The surface that the binder covers on the Legionella hemin binding protein is a largely hydrophobic face of β-strands, bordered by loops and acidic side chains. The binder is a 70-residue miniprotein with three helices. All structures and binding effects described here are computed predictions, and none has been measured.

Target sequence: MKLNAKLLSLIGALVMTSSAFASFGNLSPKACPNVSAIQAEGVSMALELFPRMFLTYQFSDYGTPHNWFFAVGFFKQEKEADAITEGKKSLSSLTGNPKPLLNEEGYWLCDYDIGDNLAAVAIYADLKNPLPIIKQFFQKLP

Starting binder sequence: MKKYYTIEEIREILEKRYGIKDVDTVLDRFKKHAEKLQKKKGISKEEAEEYFNLFAYAFIFFYKKNPKAQ

Folding the sequences together gives this model.
């Protein structure tokens, strides 16, 4: 039985294309996460940068080929859980359509608008082994 | 080209490039937070260092946005 090698070669080409892009084309981001994708996932974690001053954050691919560390802050709160609540609420004011920018420290970022006294950023996250709970939280990382 | 910095490199950037006072306190918070994630999530030391870099990058971004907030 002769196989339809012509049809199988088409499937093989698609696989090689995917592998090639993953190896060569994904070293720098071409697009920032969409605001709607960020809003849909929210922020689930907080980092206390100064006493009672929190940054809230989320790891996700946001439907892009890359992983991102999204953060919004600062929130002056006594408790981490309250900061996360405020971070989630702030996302309703998140706007912008930024392009990836390579900053002087050598990392890629997306700078969003979020209203007065807040800042919001997505930082390109080239993690070899993403946190297990991040994978659970977003089903599966690409 | 993206580079992951060591803790000592991050200290030097924060102290010398950005003039941040009390850098050891900030780095200790990042380290403790990364260790909490490591314990809770079972990540390796190398993974914790990668998260530390991301915490430092976020801190630099927010500090540049409002350096007077200290």
């Amino acid at each position: 039985m002769k196989l339809n090698a012509k049809l199988l070669s088409l499937i093989g080409a698609l696989v090689m294309t995917s592998s090639a892009f993953a190896s060569f084309g994904n070293l720098s981001p071409k697009a920032c996460p969409n605001v709607s994708a960020i809003q849909a996932e929210g922020v689930s974690m907080a980092l206390e940068l100064f006493p009672r001053m929190f940054l809230t954050y989320q790891f996700s691919d946001y439907g892009t080929p890359h992983n991102w560390f999204f953060a919004v802050g600062f929130f002056k709160q006594e408790k981490e859980a309250d900061a996360i609540t405020e971070g989630k609420k702030s996302l309703s004011s998140l706007t912008g359509n930024p392009k990836p920018l390579l900053n002087e420290e050598g990392y890629w970022l997306c700078d969003y608008d979020i209203g007065d006294n807040l800042a919001a950023v997505a930082i390109y996250a080239d993690l070899k082994n993403p946190l297990p709970i991040i994978k659970q939280f977003f089903q599966k990382l690409p | 080209m993206k580079k992951y910095y060591t803790i000592e490199e991050i200290r030097e950037i924060l102290e010398k490039r950005y003039g941040i006072k009390d850098v050891d306190t900030v780095l200790d918070r990042f380290k403790k937070h990364a260790e909490k994630l490591q314990k809770k999530k079972g990540i390796s030391k190398e993974e914790a260092e990668e998260y530390f870099n991301l915490f430092a990058y976020a801190f630099i971004f927010f500090y540049k946005k409002n350096p007077k907030a200290q």

Binder helix 3 lies across target residues such as F69, V121 and I123, helix 2 meets target L47 and L49, and helix 1 offers polar groups to target E105. This starting binder is the initial working design, the best so far, from which each mutant is made and against which it is judged.

The first mutant changes L to F at position 54 and K to I at position 65, both in helix 3. Binder L54 rests on target F59, F69, A125 and L127, while K65 forms a salt bridge with target D111. The pair is predicted to impair binding and is dropped. F54 adds target I123, I65 loses the bridge, and the binder shifts, perhaps to accommodate the larger ring.

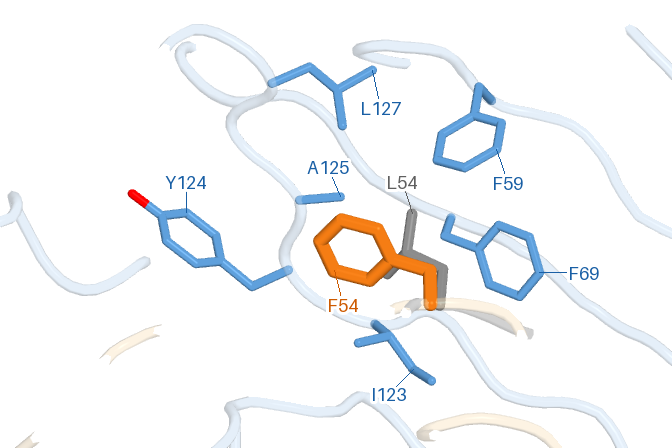
L to F at position 54, with the old binder overlaid on the new pose, the old side chain gray, the new orange, and target residues including F59, F69 and I123 blue. Throughout, dashed lines are the polar contacts of just the one model drawn; the text follows the consensus of the predictions, so the two can differ.

Next come K to F at position 36, in helix 2, and Y to W at position 51, in helix 3. The lysine pairs with target E80, and the tyrosine touches target F59 and L127. Predicted affinity is about the same, so the working design stands. F36 only grazes target M45, while W51 also reaches target Y57 and F69. Broader packing may offset the lost charge pair.

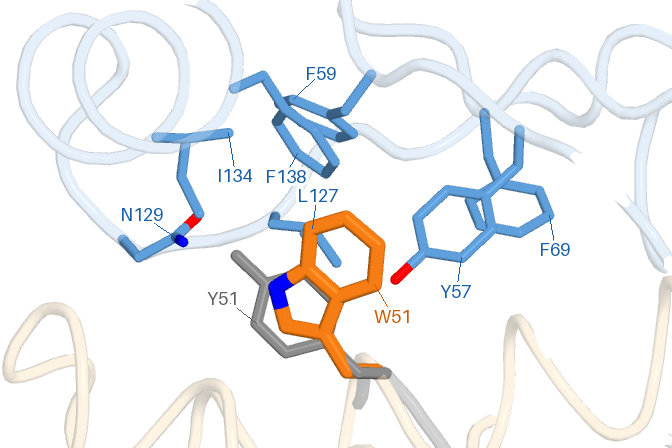
Y to W at position 51, near target Y57, F59, F69 and L127.

Another mutant combines Y to L at position 4, a loop site without a steady partner, and F to L at position 61, where helix 3 covers target D111, A120 and V121. These mutations are expected to hurt and are not kept. L4 stays free, while L61 meets target L109 and I123 in an altered pose. Leucine may be too small to replace the ring.

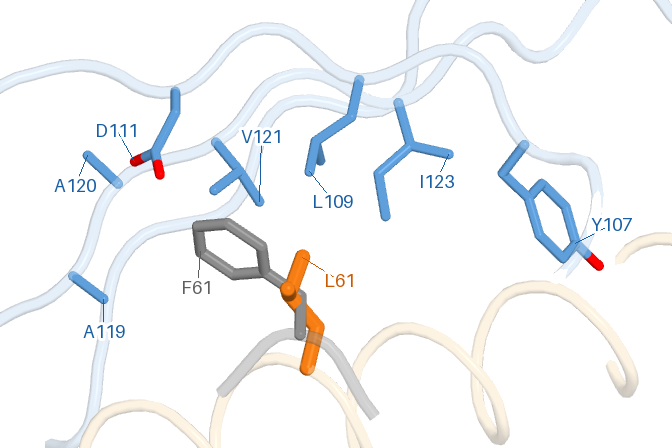
F to L at position 61, near target L109, D111, V121 and I123.

In helix 3, E to K at position 50 is paired with K to A at position 65. The glutamate leans on target L127, and the lysine bridges to target D111. The combination is predicted to be harmless but offers no gain, and is set aside. K50 still touches target L127 as the binder shifts. Alanine cannot form the bridge, which therefore looks dispensable here.

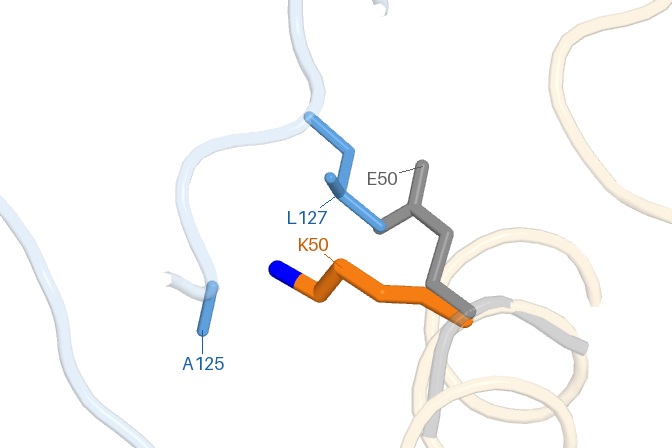
E to K at position 50, overlaid in the new pose beside target A125 and L127.

L to F at position 54 returns, now with Y to K at position 4. Of the old residues, only the leucine has steady partners, target F59, F69, A125 and L127. Predicted affinity decreases, and the starting binder remains. K4 finds no partner, and F54 trades target F59 and L127 for Y107 and I123. Both F54 mutants fare worse, suggesting that leucine fits better, although neither isolates the change.

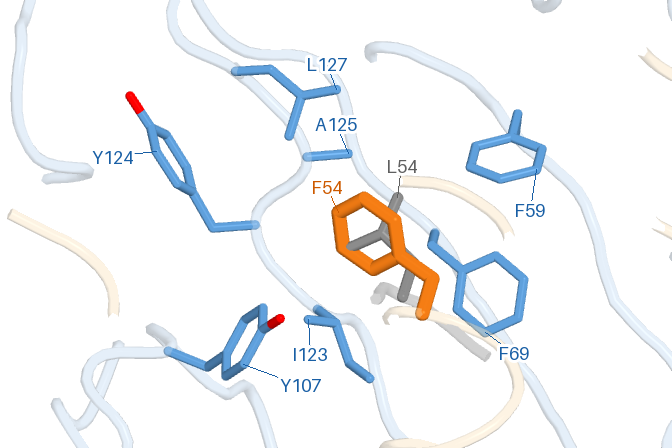
L to F at position 54, near target F69, Y107, I123 and A125.

The next mutations are K to N at position 2, in the N-terminal loop, and F to L at position 62, in helix 3. The lysine merely brushes target G106, whereas the phenylalanine spreads over target L55, A71 through F74, A119 and V121. This mutant is predicted to improve binding and becomes the working design. N2 lies against target Y107 and hydrogen bonds to the backbone of target W108 and Y124. In the adjusted pose, binder K3 pairs backbone to backbone with target G106, and L62 covers a smaller patch. The asparagine amide, both a donor and an acceptor, plausibly anchors the loop, though either mutation could contribute.

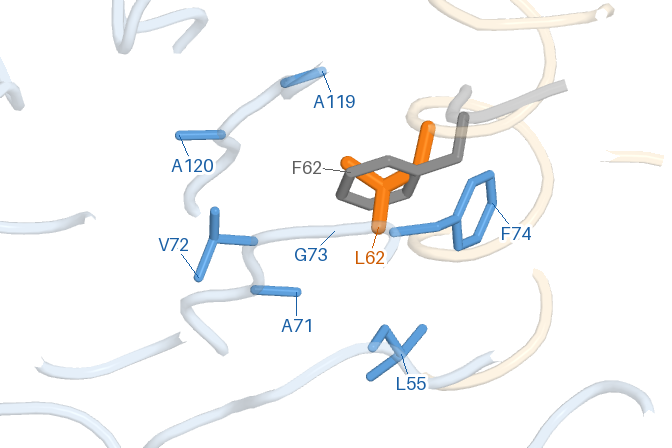
F to L at position 62, near target L55, G73, F74 and A119.

On this background, N to K at position 2 replaces the residue bonded to target W108 and Y124, and Y to E at position 4 replaces an unengaged one. By the model, the mutant is less likely to bind, and it is discarded. K2 touches target Y107 and L127, and E4 reaches target L131, but the binder moves and its loop loses hydrogen bonds to the target backbone. Since L62 remains, this supports a role for N2.

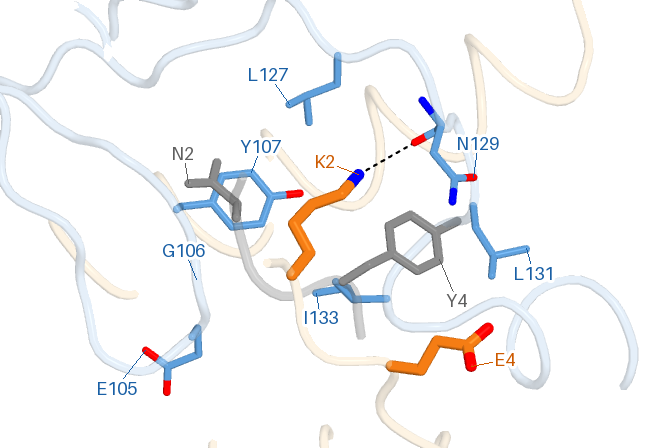
N to K at position 2 and Y to E at position 4, overlaid in the new pose near target Y107, L127 and L131.

Y to H at position 4 is then tried with R to N at position 29, in helix 2. The tyrosine has no lasting contact; the arginine lies along target E48, L49 and F50, forming a salt bridge to E48 and a hydrogen bond to the L49 backbone. Predicted affinity increases, and both mutations join the working design. H4 remains free, and N29 keeps the backbone bond without the bridge. Binder T25 now meets target F50, and binder N66 bonds to the backbone of target N117. A shorter residue at 29 may let helix 2 settle better, but its effect is not isolated.

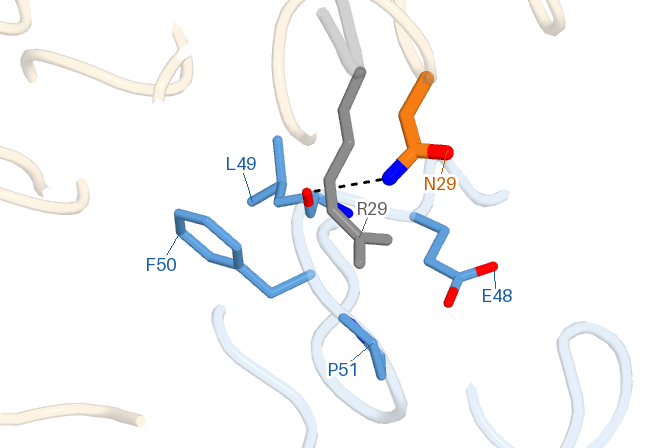
R to N at position 29, near target E48, L49 and F50.

The following mutant carries N to W at position 2 and K to N at position 64, in helix 3. The old asparagine bonds to target W108 and Y124, and the lysine pairs with target E105. The change is predicted to be very harmful and is rejected. W2 retains only target Y107, and N64 has no steady partner. Either loss of polar contact could be responsible.

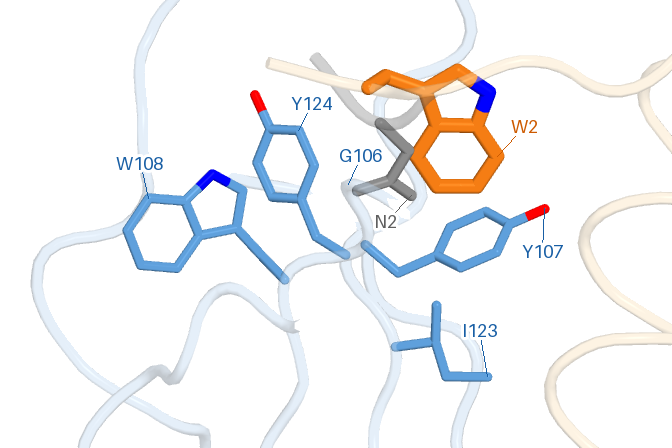
N to W at position 2, near target Y107, W108 and Y124.

E to Y at position 50 accompanies N to L at position 66, just beyond helix 3. The glutamate now touches target L131, and the asparagine bonds to target N117. Little change in binding is expected, and neither is adopted. Y50 meets target L127 and bonds to the backbone of target A125, while L66 lies against target F74 and N117 through A119. The new contacts may simply balance those surrendered.

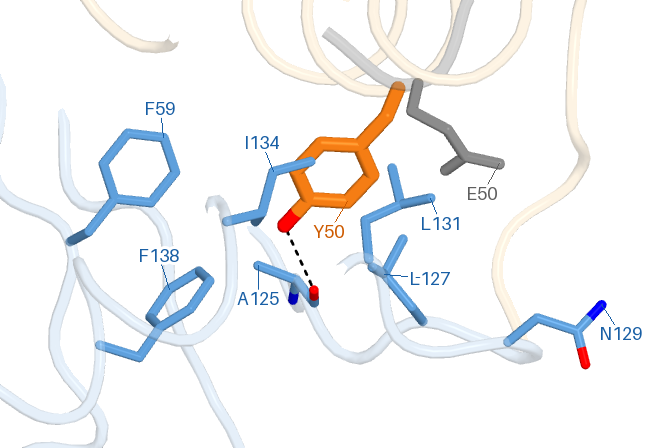
E to Y at position 50, near target A125, L127 and L131.

Consider K to S at position 3 with H to F at position 33, in helix 2. The lysine's backbone pairs with target G106; the histidine touches target L47 and hydrogen bonds to target Y57. Predicted affinity decreases sharply, so the working design stays. F33 still touches target Y57, but its ring cannot supply that bond. S3 disengages, the pose changes, and binder N2 loses its hold, so the damage may arise at either site.

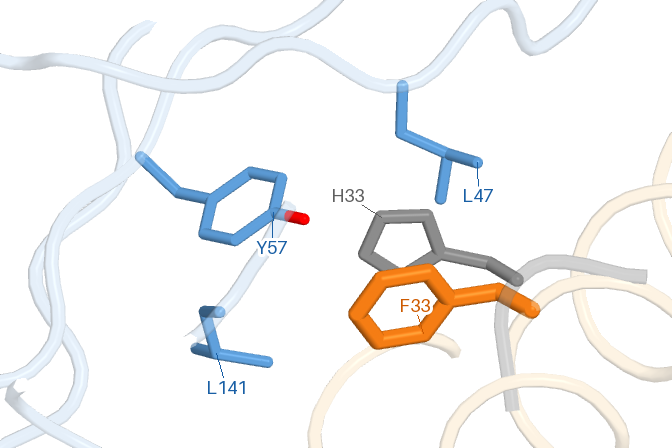
H to F at position 33, overlaid in the new pose near target L47 and Y57.

Within helix 3, F to L at position 61 is combined with Y to L at position 63. The phenylalanine covers target L109, D111 and V121, and the tyrosine meets target F74. This mutant is expected to hurt binding greatly and is dropped. L63 keeps its partner, but L61 again sits on target L109 and I123, with the binder displaced and its N2 detached. The recurrence suggests that F61 helps set the pose.

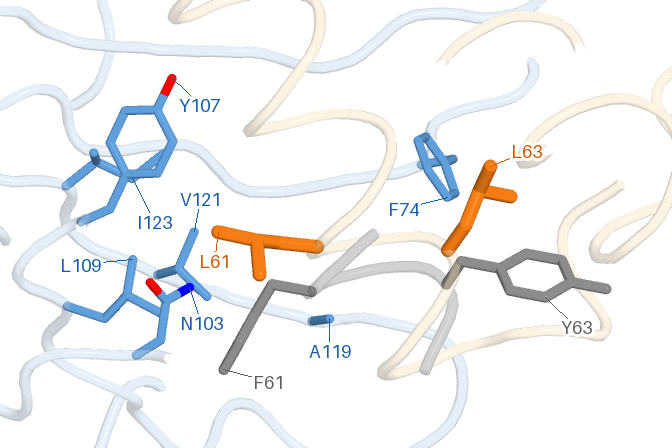
F to L at position 61 and Y to L at position 63, near target F74, L109, V121 and I123.

The next pair is L to D at position 37, in helix 2, and F to L at position 59, in helix 3. The leucine contacts target I133 and F137, and the phenylalanine target L49 and F74. The model makes this mutant far less likely to bind, and it is not retained. L59 keeps the same partners, whereas D37 scarcely reaches target I133. A charge beside a hydrophobic patch is a likely cost, though the smaller residue at 59 may add to it.

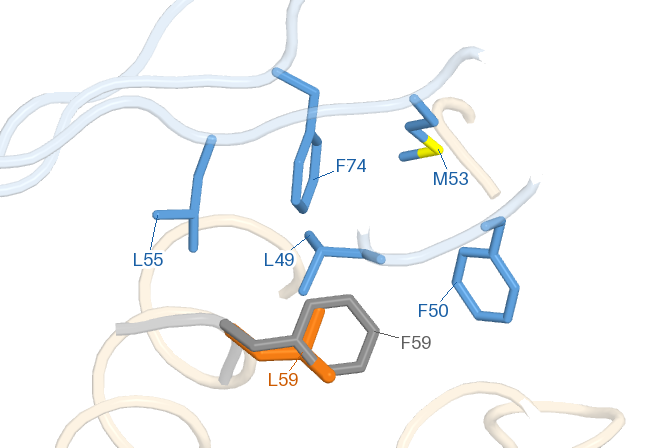
F to L at position 59, near target L49, F50 and F74.

N to E at position 2 comes with E to L at position 9, in helix 1. The asparagine holds target Y107, W108 and Y124, while the old glutamate has no regular partner. The pair is predicted to impair binding severely and is discarded. L9 finds target F138 in a shifted pose, but E2 comes free, and binder K3 and Y5 lose their bonds to the target backbone. Release of the loop probably outweighs the added packing.

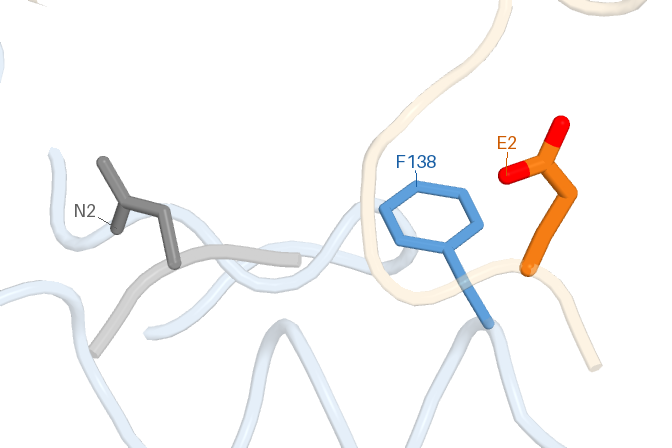
N to E at position 2, overlaid in the new pose, with target F138.

Another mutant makes R to K at position 17, in helix 1, and E to Q at position 47, in helix 3. The arginine pairs with target E105, and the glutamate rests on target L131. Predicted affinity hardly moves, leaving the working design in place. K17 bridges to target E104 and E105, and Q47 stays on target L131. Both apparently preserve the roles of the residues they replace.

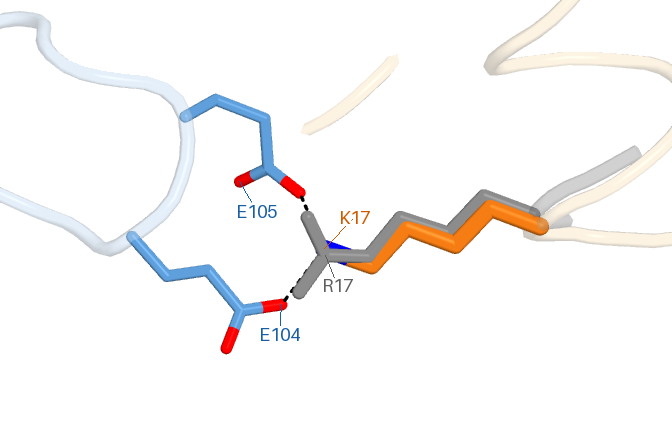
R to K at position 17, beside target E104 and E105.

Y to L at position 57, in helix 3, is tested with Q to N at position 70, the C-terminus. The tyrosine lies on target Y107 and I123, with a backbone hydrogen bond to Y107; the glutamine skims target M53. The mutations are predicted to be roughly neutral and are not carried forward. L57 touches target E105 and Y107, and N70 is free. The binder shifts and its N-terminal loop exchanges some contacts for others, which may compensate.

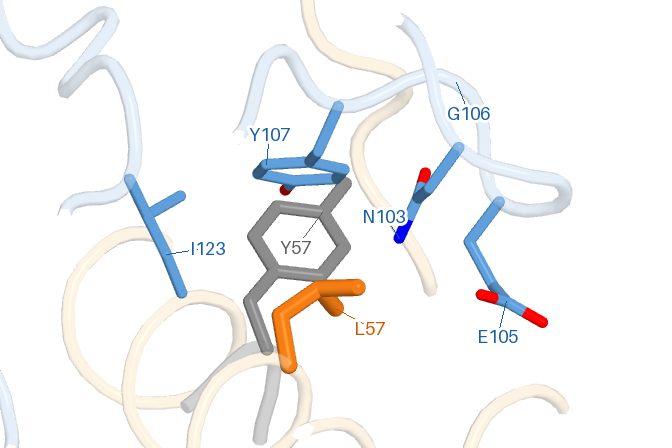
Y to L at position 57, near target E105, Y107 and I123.

K to M at position 3 and N to V at position 29 replace residues bonded to the target backbone at G106 and L49, respectively. A large decrease in affinity is predicted, and both are rejected. M3 moves to target Y107 and V29 to target L47, and those bonds vanish as the pose changes. Valine has no side-chain hydrogen bonding group and suits helices poorly, which may explain part of the loss.

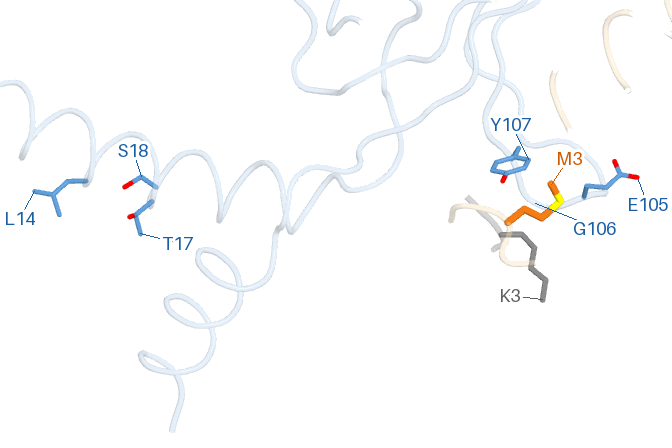
K to M at position 3, near target E105, G106 and Y107.

N to S at position 2 is joined by F to L at position 55, in helix 3. The asparagine bonds to target W108 and Y124, and the phenylalanine sits on target L47 and F69. Together they are predicted to be strongly harmful, and the working design is unchanged. L55 keeps those partners and adds target Y57, but S2 only brushes target G106, from which binder K3 detaches as the pose shifts. Serine may be too short to substitute for the amide, though losing the ring could also matter.

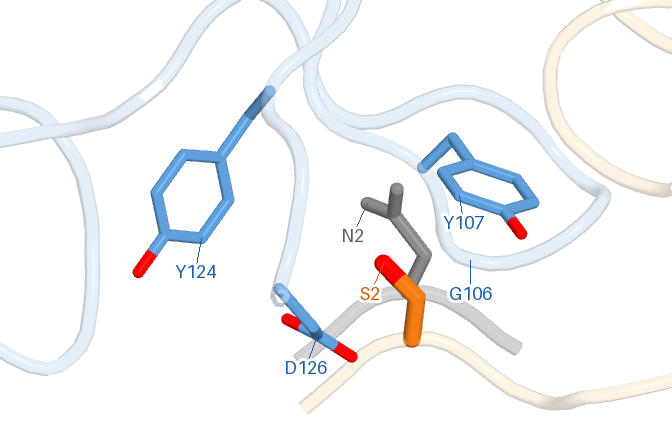
N to S at position 2, overlaid in the new pose near target G106, Y107 and Y124.

The best design overall carries K to N at position 2, Y to H at position 4, R to N at position 29 and F to L at position 62. It is predicted to bind far better than the starting binder, and its interface is modelled with confidence.

Final binder sequence: MNKHYTIEEIREILEKRYGIKDVDTVLDNFKKHAEKLQKKKGISKEEAEEYFNLFAYAFIFLYKKNPKAQ

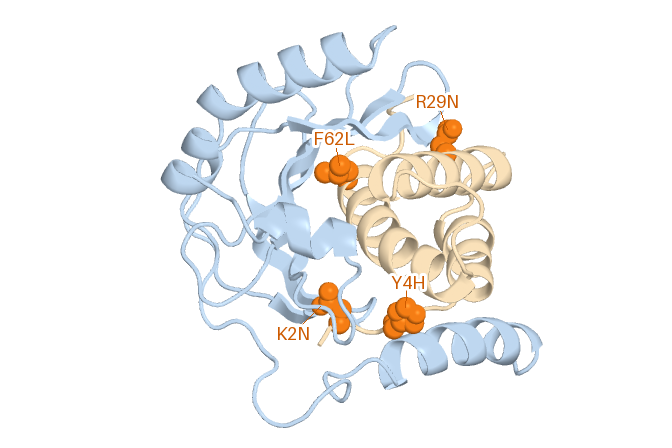
The final complex, with the target pale blue, the binder pale orange, and side chains that differ from the start as orange spheres.

The predictions favor a hydrophobic helix across this target's strands, secured at the edges by hydrogen bonds to the target backbone. Because mutations come in pairs, each preference is an inference. On helix 3, the favored set is leucine at 54 and phenylalanine at 55 over target F69, phenylalanine at 59 and leucine at 62 beside target F74, and phenylalanine at 61 over target V121. Helix 2 is best served by asparagine at 29 for the backbone of target L49, histidine at 33 for target Y57, and a hydrophobic residue at 37 for target I133 and F137. The most consistent preference is asparagine at binder position 2, reaching target W108 and Y124, with binder K3 alongside target G106. Positive side chains at 17 and 64 complement target E105.

Binder positions 36, 47, 50, 51, 57, 66 and 70 appear tolerant of the changes tried. The predictions argue against replacing the binder's backbone anchors, enlarging L54, shrinking F61 or placing an acid at 37, and they do not reliably reward extra hydrophobic contact alone.